# Substitutions in a minibinder against a Sphingomonas YozE SAM-like protein

The starting design is an 88-residue minibinder that lays its first helix against a YozE SAM-like domain-containing protein from an unclassified Sphingomonas. All structures and binding changes described here are computational predictions, not experimental observations.

Target sequence: MPFGRWLLTQRDRGDWVDGIADAARADRTFPKDGDPEAVRGHLRKQQADGDAFAAIDDAESDWMAA

Starting binder: SNLSERDFRRAAYSIGIRLKKQGHPEAVERVYRAQESLASPEERLRLVFRFVEAALPSREAVRELLADVARAVPSPAFQRLVREYLAA

The binder's Arg6 and Arg10 lie against target Trp16 and form salt bridges with target Asp58, and Arg6 also hydrogen-bonds to the backbone of target Ala54. Binder Arg9 pairs with target Asp51, while binder Tyr13 rests on target Asp15 and Trp16. Farther along the helix, Ser14, Ile17 and Arg18 gather around Gly14 in a target loop.

Each variant alters the running best, which is initially the starting design.

## Arg9Tyr

Problem: Is a gain, a loss or no change predicted from Arg9Tyr?

Solution: A large loss. Binder Arg9 forms a salt bridge with target Asp51, which neutral tyrosine cannot do. The variant has no reliable placement on the target, suggesting that this charge pair matters.

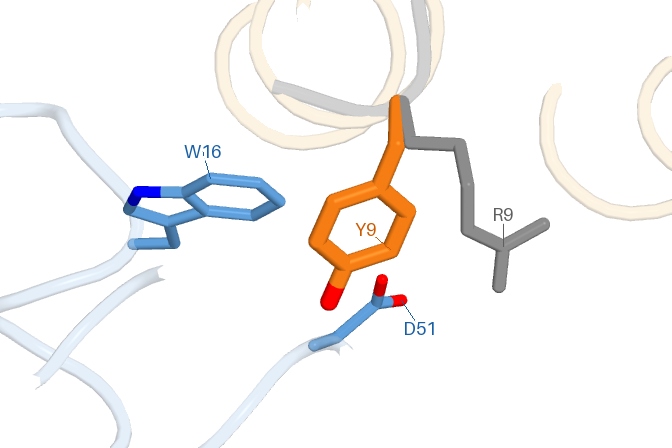
Arg9Tyr laid onto the earlier pose near target Trp16 and Asp51, with the old side chain gray, the new one orange and target residues blue. Here and below, any dashes link polar atoms that lie close in one sampled model; the text goes by what most predictions agree on, which may be fewer bonds.

## Tyr13Glu

Problem: What is expected to happen to binding when the binder carries Tyr13Glu?

Solution: It probably deteriorates sharply. Binder Tyr13 rests on target Asp15 and Trp16, whereas the variant finds no dependable pose. Glutamate removes the ring and brings negative charge to an acidic surface, and either could be responsible.

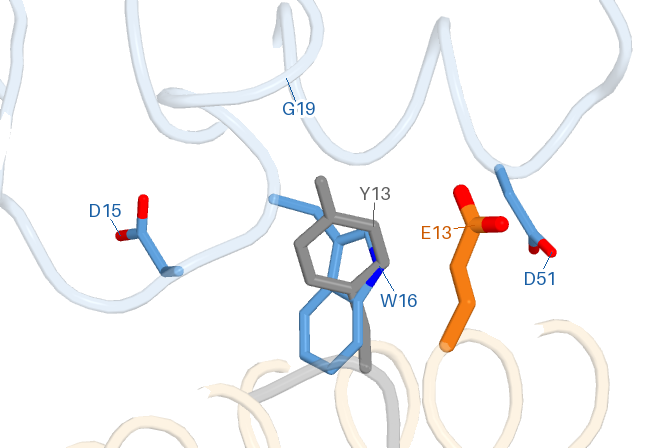
Tyr13Glu with target Asp15, Trp16, Gly19 and Asp51.

## Arg18Lys

Problem: Would the binder be predicted to bind better or worse after Arg18Lys?

Solution: Much worse, apparently. Binder Arg18 lies against target Gly14 and hydrogen-bonds to its backbone. Lysine keeps the charge, yet the complex becomes uncertain, so arginine's reach or flat guanidinium group may be needed.

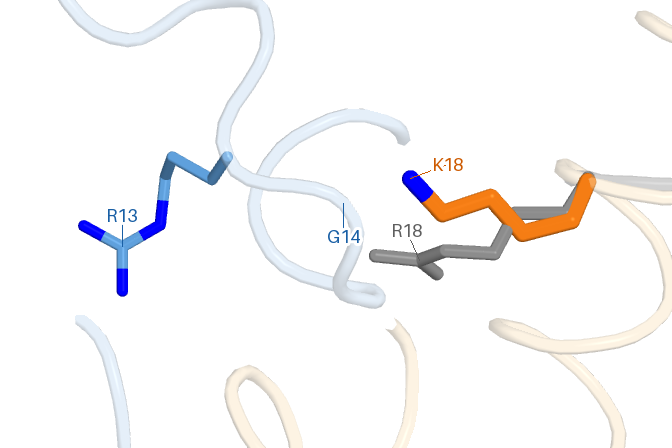
Arg18Lys laid onto the earlier pose near target Arg13 and Gly14.

## Arg9Trp

Problem: Does Arg9Trp bring a predicted gain, loss or no change?

Solution: A large loss. Tryptophan offers a broad ring but no charge to pair with target Asp51, and no convincing pose emerges. As with tyrosine, aromatic surface seems a poor exchange for the salt bridge.

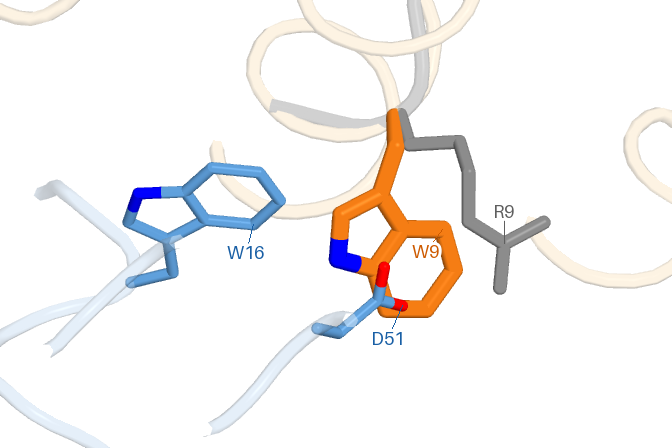
Arg9Trp laid onto the earlier pose near target Trp16 and Asp51.

## Arg10Tyr

Problem: What happens to modelled binding with Arg10Tyr?

Solution: It falls steeply. Binder Arg10 both leans on target Trp16 and pairs with target Asp58. Tyrosine could in principle do the former but cannot supply the charge, which may be why the variant cannot be placed reliably.

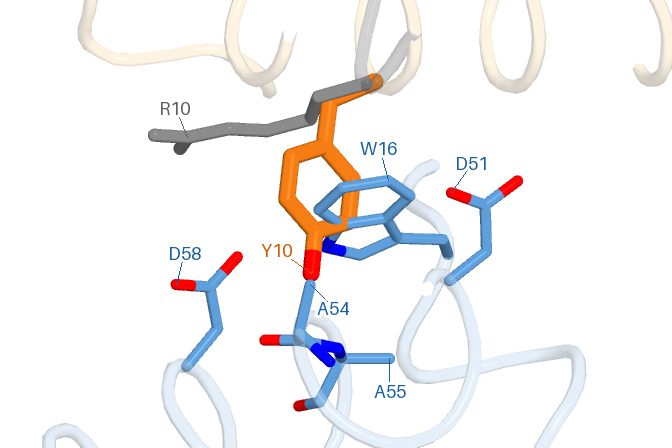
Arg10Tyr laid onto the earlier pose near target Trp16, Asp51, Ala54, Ala55 and Asp58.

## Arg10Lys

Problem: Should the binder bind better or worse after Arg10Lys?

Solution: Much better, by prediction. Lysine preserves arginine's contacts with target Trp16 and Asp58, and adds both close contact and a salt bridge with target Asp15. Its slimmer, flexible side chain appears to fit well between the acidic groups. This variant becomes the running best.

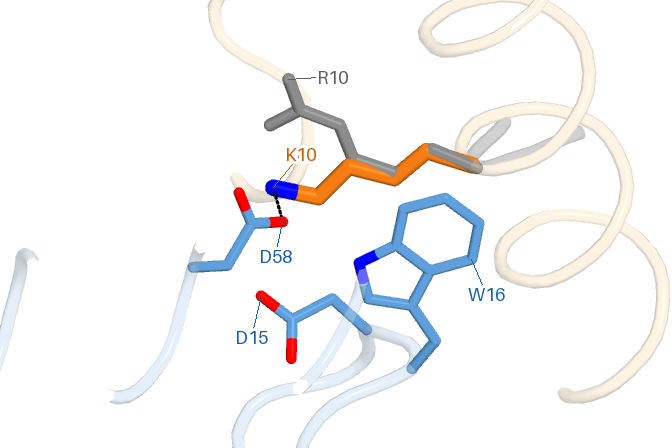
Arg10Lys with target Asp15, Trp16 and Asp58.

## Arg18Lys with Lys10 in place

Problem: Is a gain, a loss or no change expected from Arg18Lys in this background?

Solution: A large loss again. Arginine's contact and backbone hydrogen bond with target Gly14 give way to an uncertain pose. Lysine's value evidently depends on its site, and charge alone seems insufficient at binder position 18.

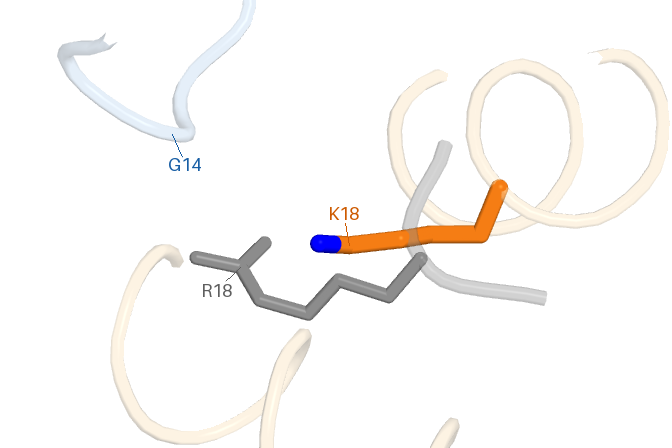
Arg18Lys with target Gly14.

## Arg9Met/Lys10Val

Problem: What is predicted for binding when the binder carries Arg9Met/Lys10Val?

Solution: It deteriorates severely. These hydrophobic side chains cannot make Arg9's salt bridge to target Asp51 or Lys10's to target Asp15 and Asp58, and no trustworthy complex forms. Lost charge is a likely cause, though the two substitutions cannot be weighed separately.

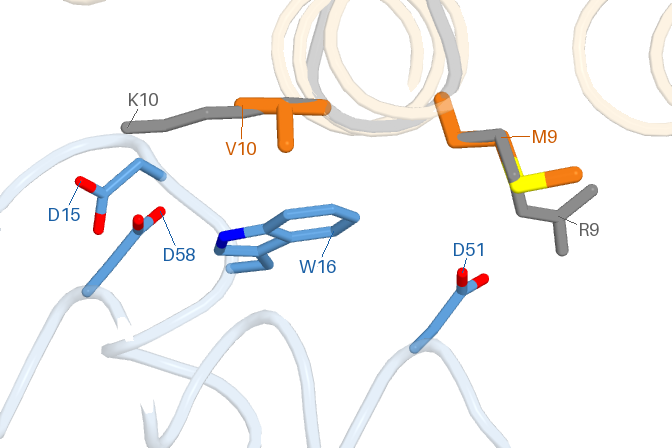
Arg9Met/Lys10Val laid onto the earlier pose near target Asp15, Trp16, Asp51 and Asp58.

## Arg6Ser/Ala72Arg

Problem: Would binding be better or worse after Arg6Ser/Ala72Arg?

Solution: Much worse, according to the prediction. Binder Arg6 engages target Trp16, Ala54 and Asp58, while Ala72, in a binder loop, only grazes target Arg13, Gly14 and Asp15. The variant has no dependable pose, and this pair alone cannot show which substitution is responsible.

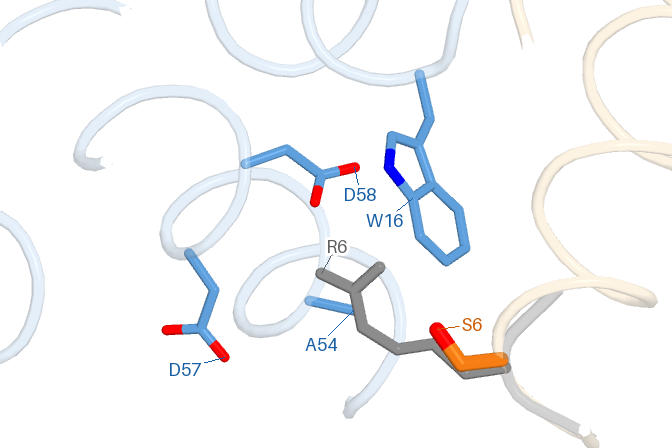
Arg6Ser from the paired variant, laid onto the earlier pose near target Trp16, Ala54, Asp57 and Asp58.

## Arg6Ser

Problem: Is a gain, a loss or no change computed for Arg6Ser alone?

Solution: A large loss, so this substitution is enough to unsettle the pose. Serine is uncharged and presumably too short to cover target Trp16, reach the Ala54 backbone or pair with Asp58 as arginine does.

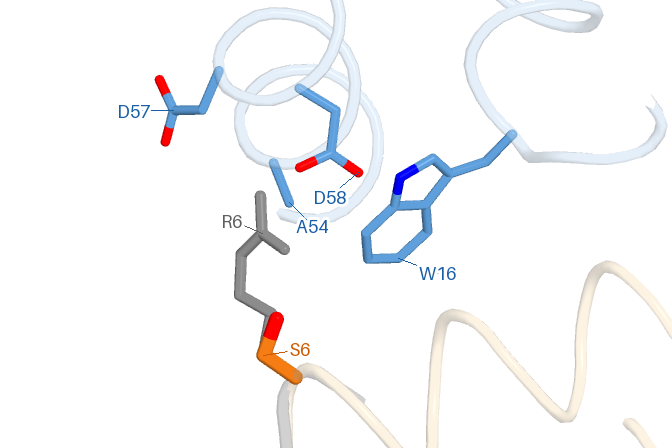
Arg6Ser laid onto the earlier pose near target Trp16, Ala54, Asp57 and Asp58.

## Ser14Gly

Problem: What happens to predicted binding with Ser14Gly?

Solution: It probably stays level. Binder Ser14 hydrogen-bonds to the backbone of target Gly14, which the new glycine merely brushes. Binder Lys10 also loses its close fit against target Asp15. Neither contact seems essential here, and the running best keeps serine.

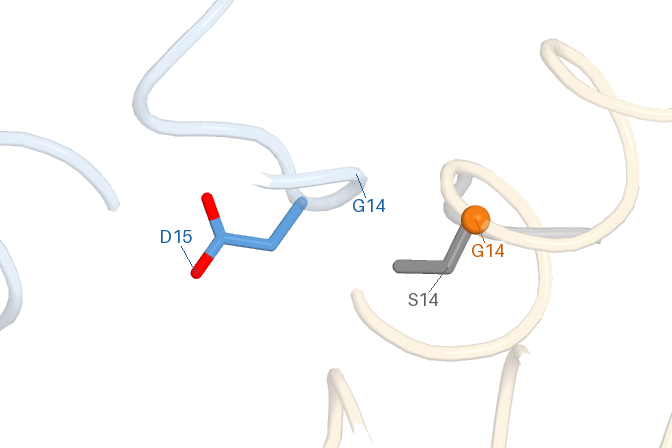
Binder Ser14Gly with target Gly14 and Asp15.

## Arg6Met/Arg18Gln

Problem: Is the binder expected to bind better or worse after Arg6Met/Arg18Gln?

Solution: Much worse. Methionine cannot reproduce Arg6's polar links to target Ala54 and Asp58, and glutamine is shorter than the Arg18 that reaches target Gly14. The pose becomes unreliable, and either substitution could account for that.

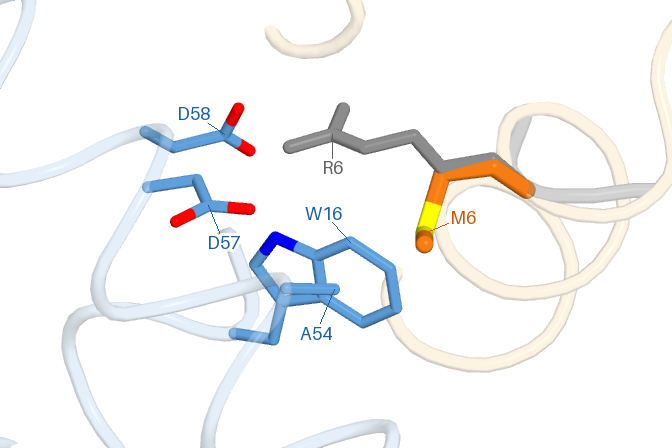
Arg6Met from the paired variant, laid onto the earlier pose near target Trp16, Ala54, Asp57 and Asp58.

## Ala72Pro

Problem: Does the prediction show a gain, a loss or no change from Ala72Pro?

Solution: A gain. Like alanine, proline only skims the target loop, but contacts shift elsewhere. Binder Ile17 now meets target Asp15, and binder Arg71 hydrogen-bonds to the backbone of target Arg13, while binder Ser14 loses its hydrogen bond. Proline may stiffen the binder loop in a way that positions Arg71. This variant becomes the running best.

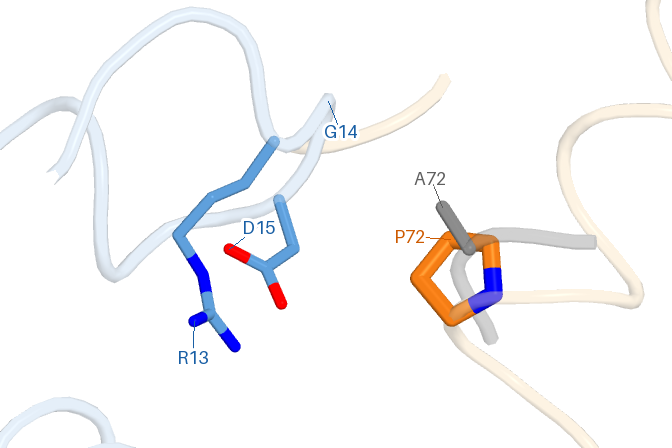
Ala72Pro with target Arg13, Gly14 and Asp15.

## Ser14Phe

Problem: What is expected of binding when the binder carries Ser14Phe?

Solution: It probably deteriorates greatly. Binder Ser14 now makes only glancing contact with target Gly14 and Asp15, yet phenylalanine leaves no credible pose. Since glycine is tolerated, the likely problem is a bulky ring in a narrow gap.

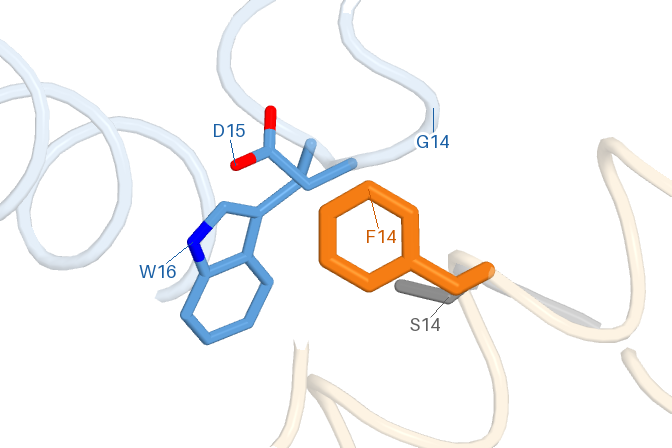
Ser14Phe laid onto the earlier pose near target Gly14, Asp15 and Trp16.

## Pro72Arg

Problem: Would modelled binding be better or worse after Pro72Arg?

Solution: Much worse. The new arginine hydrogen-bonds to the backbone of target Arg13, but binder Arg71 loses its own bond there. That exchange does not explain so large a drop, and the loss of proline's rigidity may contribute.

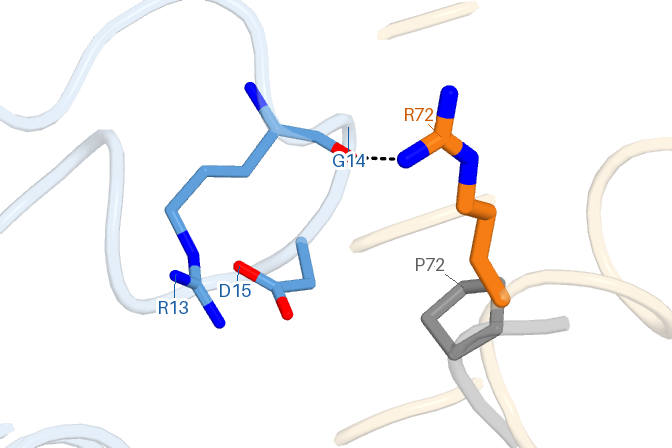
Pro72Arg with target Arg13, Gly14 and Asp15.

## Tyr13His/Ala34Val

Problem: Is a gain, a loss or no change predicted from Tyr13His/Ala34Val?

Solution: A large gain. Binder Tyr13 rests on target Asp15 and Trp16, whereas histidine keeps Trp16 and instead touches and hydrogen-bonds to target Asp51. A compact polar ring seems suited to this mixed aromatic and acidic patch. Position 34, in the binder's second helix, has no lasting target contact with either residue. Histidine thus offers the visible explanation, but a contribution from valine cannot be excluded. Both enter the running best.

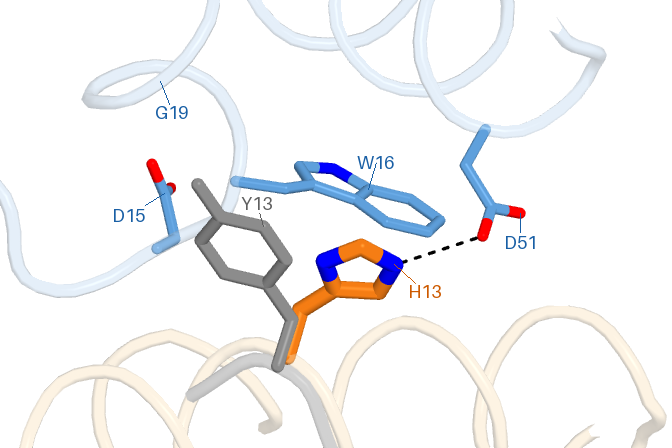
Tyr13His from the paired variant, with target Asp15, Trp16, Gly19 and Asp51.

## Lys10Arg/Pro72Asn

Problem: What happens to computed binding with Lys10Arg/Pro72Asn?

Solution: It deteriorates sharply. Arginine keeps target Trp16 and Asp58 but gives up lysine's contact with Asp15. Asparagine hydrogen-bonds to the backbone of target Arg13 as binder Arg71 lets go. Binder Ser14 regains its hydrogen bond, but binder Arg6 loses target Trp16, and binder Lys21 loses a salt bridge that the running best makes with target Asp12. Both substitutions undo earlier gains, and their shares are unresolved.

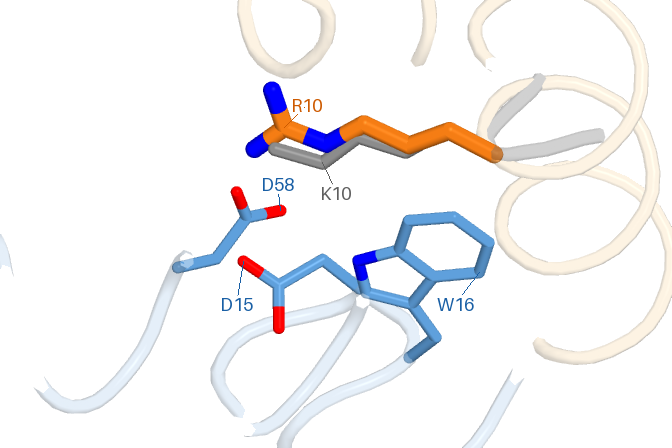
Lys10Arg from the paired variant, with target Asp15, Trp16 and Asp58.

## Gln35Met

Problem: Should binding be better or worse after Gln35Met?

Solution: Neither, as it is predicted to be similar. In the binder's second helix, glutamine and methionine alike only brush target Asp51, so polarity seems to matter little at this fringe. The running best keeps glutamine.

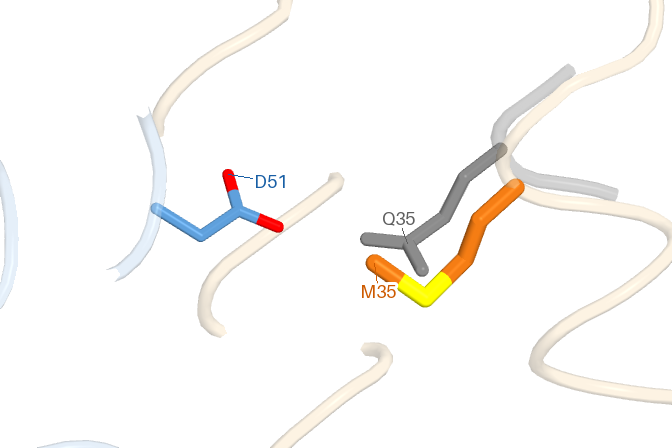
Gln35Met with target Asp51.

## Lys10Glu

Problem: Is a gain, a loss or no change expected from Lys10Glu?

Solution: A large loss. Binder Lys10 lies against target Asp15 and Trp16 and pairs with Asp58. Glutamate reverses the charge between these aspartates, and repulsion plausibly explains why no reliable pose remains.

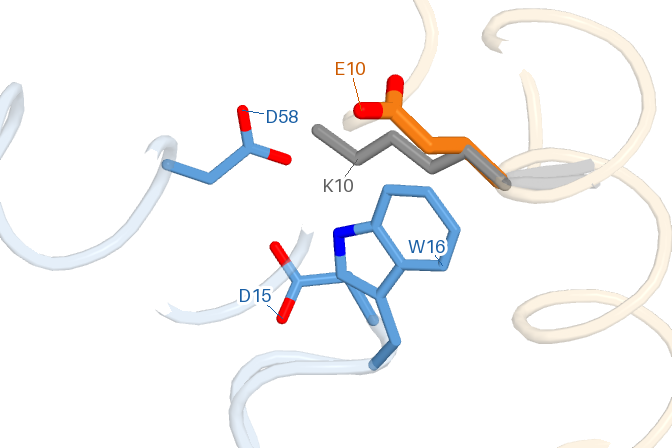
Lys10Glu laid onto the earlier pose near target Asp15, Trp16 and Asp58.

## The resulting design

The overall best carries Arg10Lys/Tyr13His/Ala34Val/Ala72Pro. It is predicted to bind much better than the starting design, and its interface is modelled with confidence.

Final binder: SNLSERDFRKAAHSIGIRLKKQGHPEAVERVYRVQESLASPEERLRLVFRFVEAALPSREAVRELLADVARPVPSPAFQRLVREYLAA

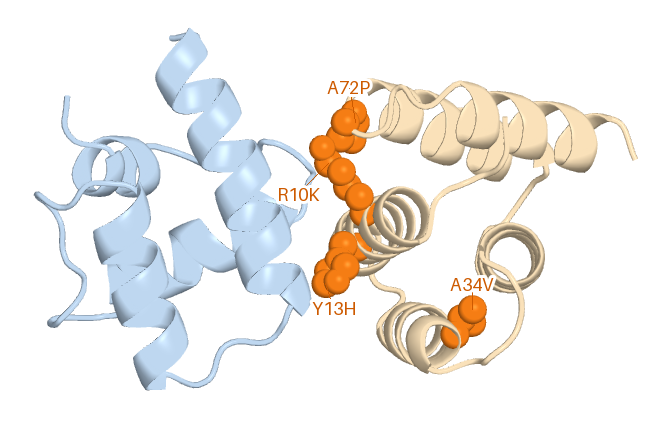
The final complex, with the target pale blue, the binder pale orange and side chains that differ from the start as orange spheres.

## What this target wants

The predictions favor a positively charged helix face that covers target Trp16 and pairs with the surrounding aspartates. They favor binder Arg6 for target Trp16, Ala54 and Asp58, and binder Arg9 for target Asp51. At binder position 10, lysine is preferred to arginine, apparently because it also reaches target Asp15. At position 13, histidine touches target Trp16 and hydrogen-bonds to Asp51, though its benefit is seen only alongside Val34.

Along the target loop, the favored design has a small residue at binder position 14, Ile17 against target Gly14 and Asp15, and arginine rather than lysine at 18 for the Gly14 backbone. Binder Lys21 pairs with target Asp12, and Pro72 seems to help binder Arg71 reach the backbone of target Arg13.

The predictions disfavor glutamate at binder positions 10 and 13, neutral replacements for the charges at 6, 9 and 10, a bulky ring at 14, and giving up proline at 72.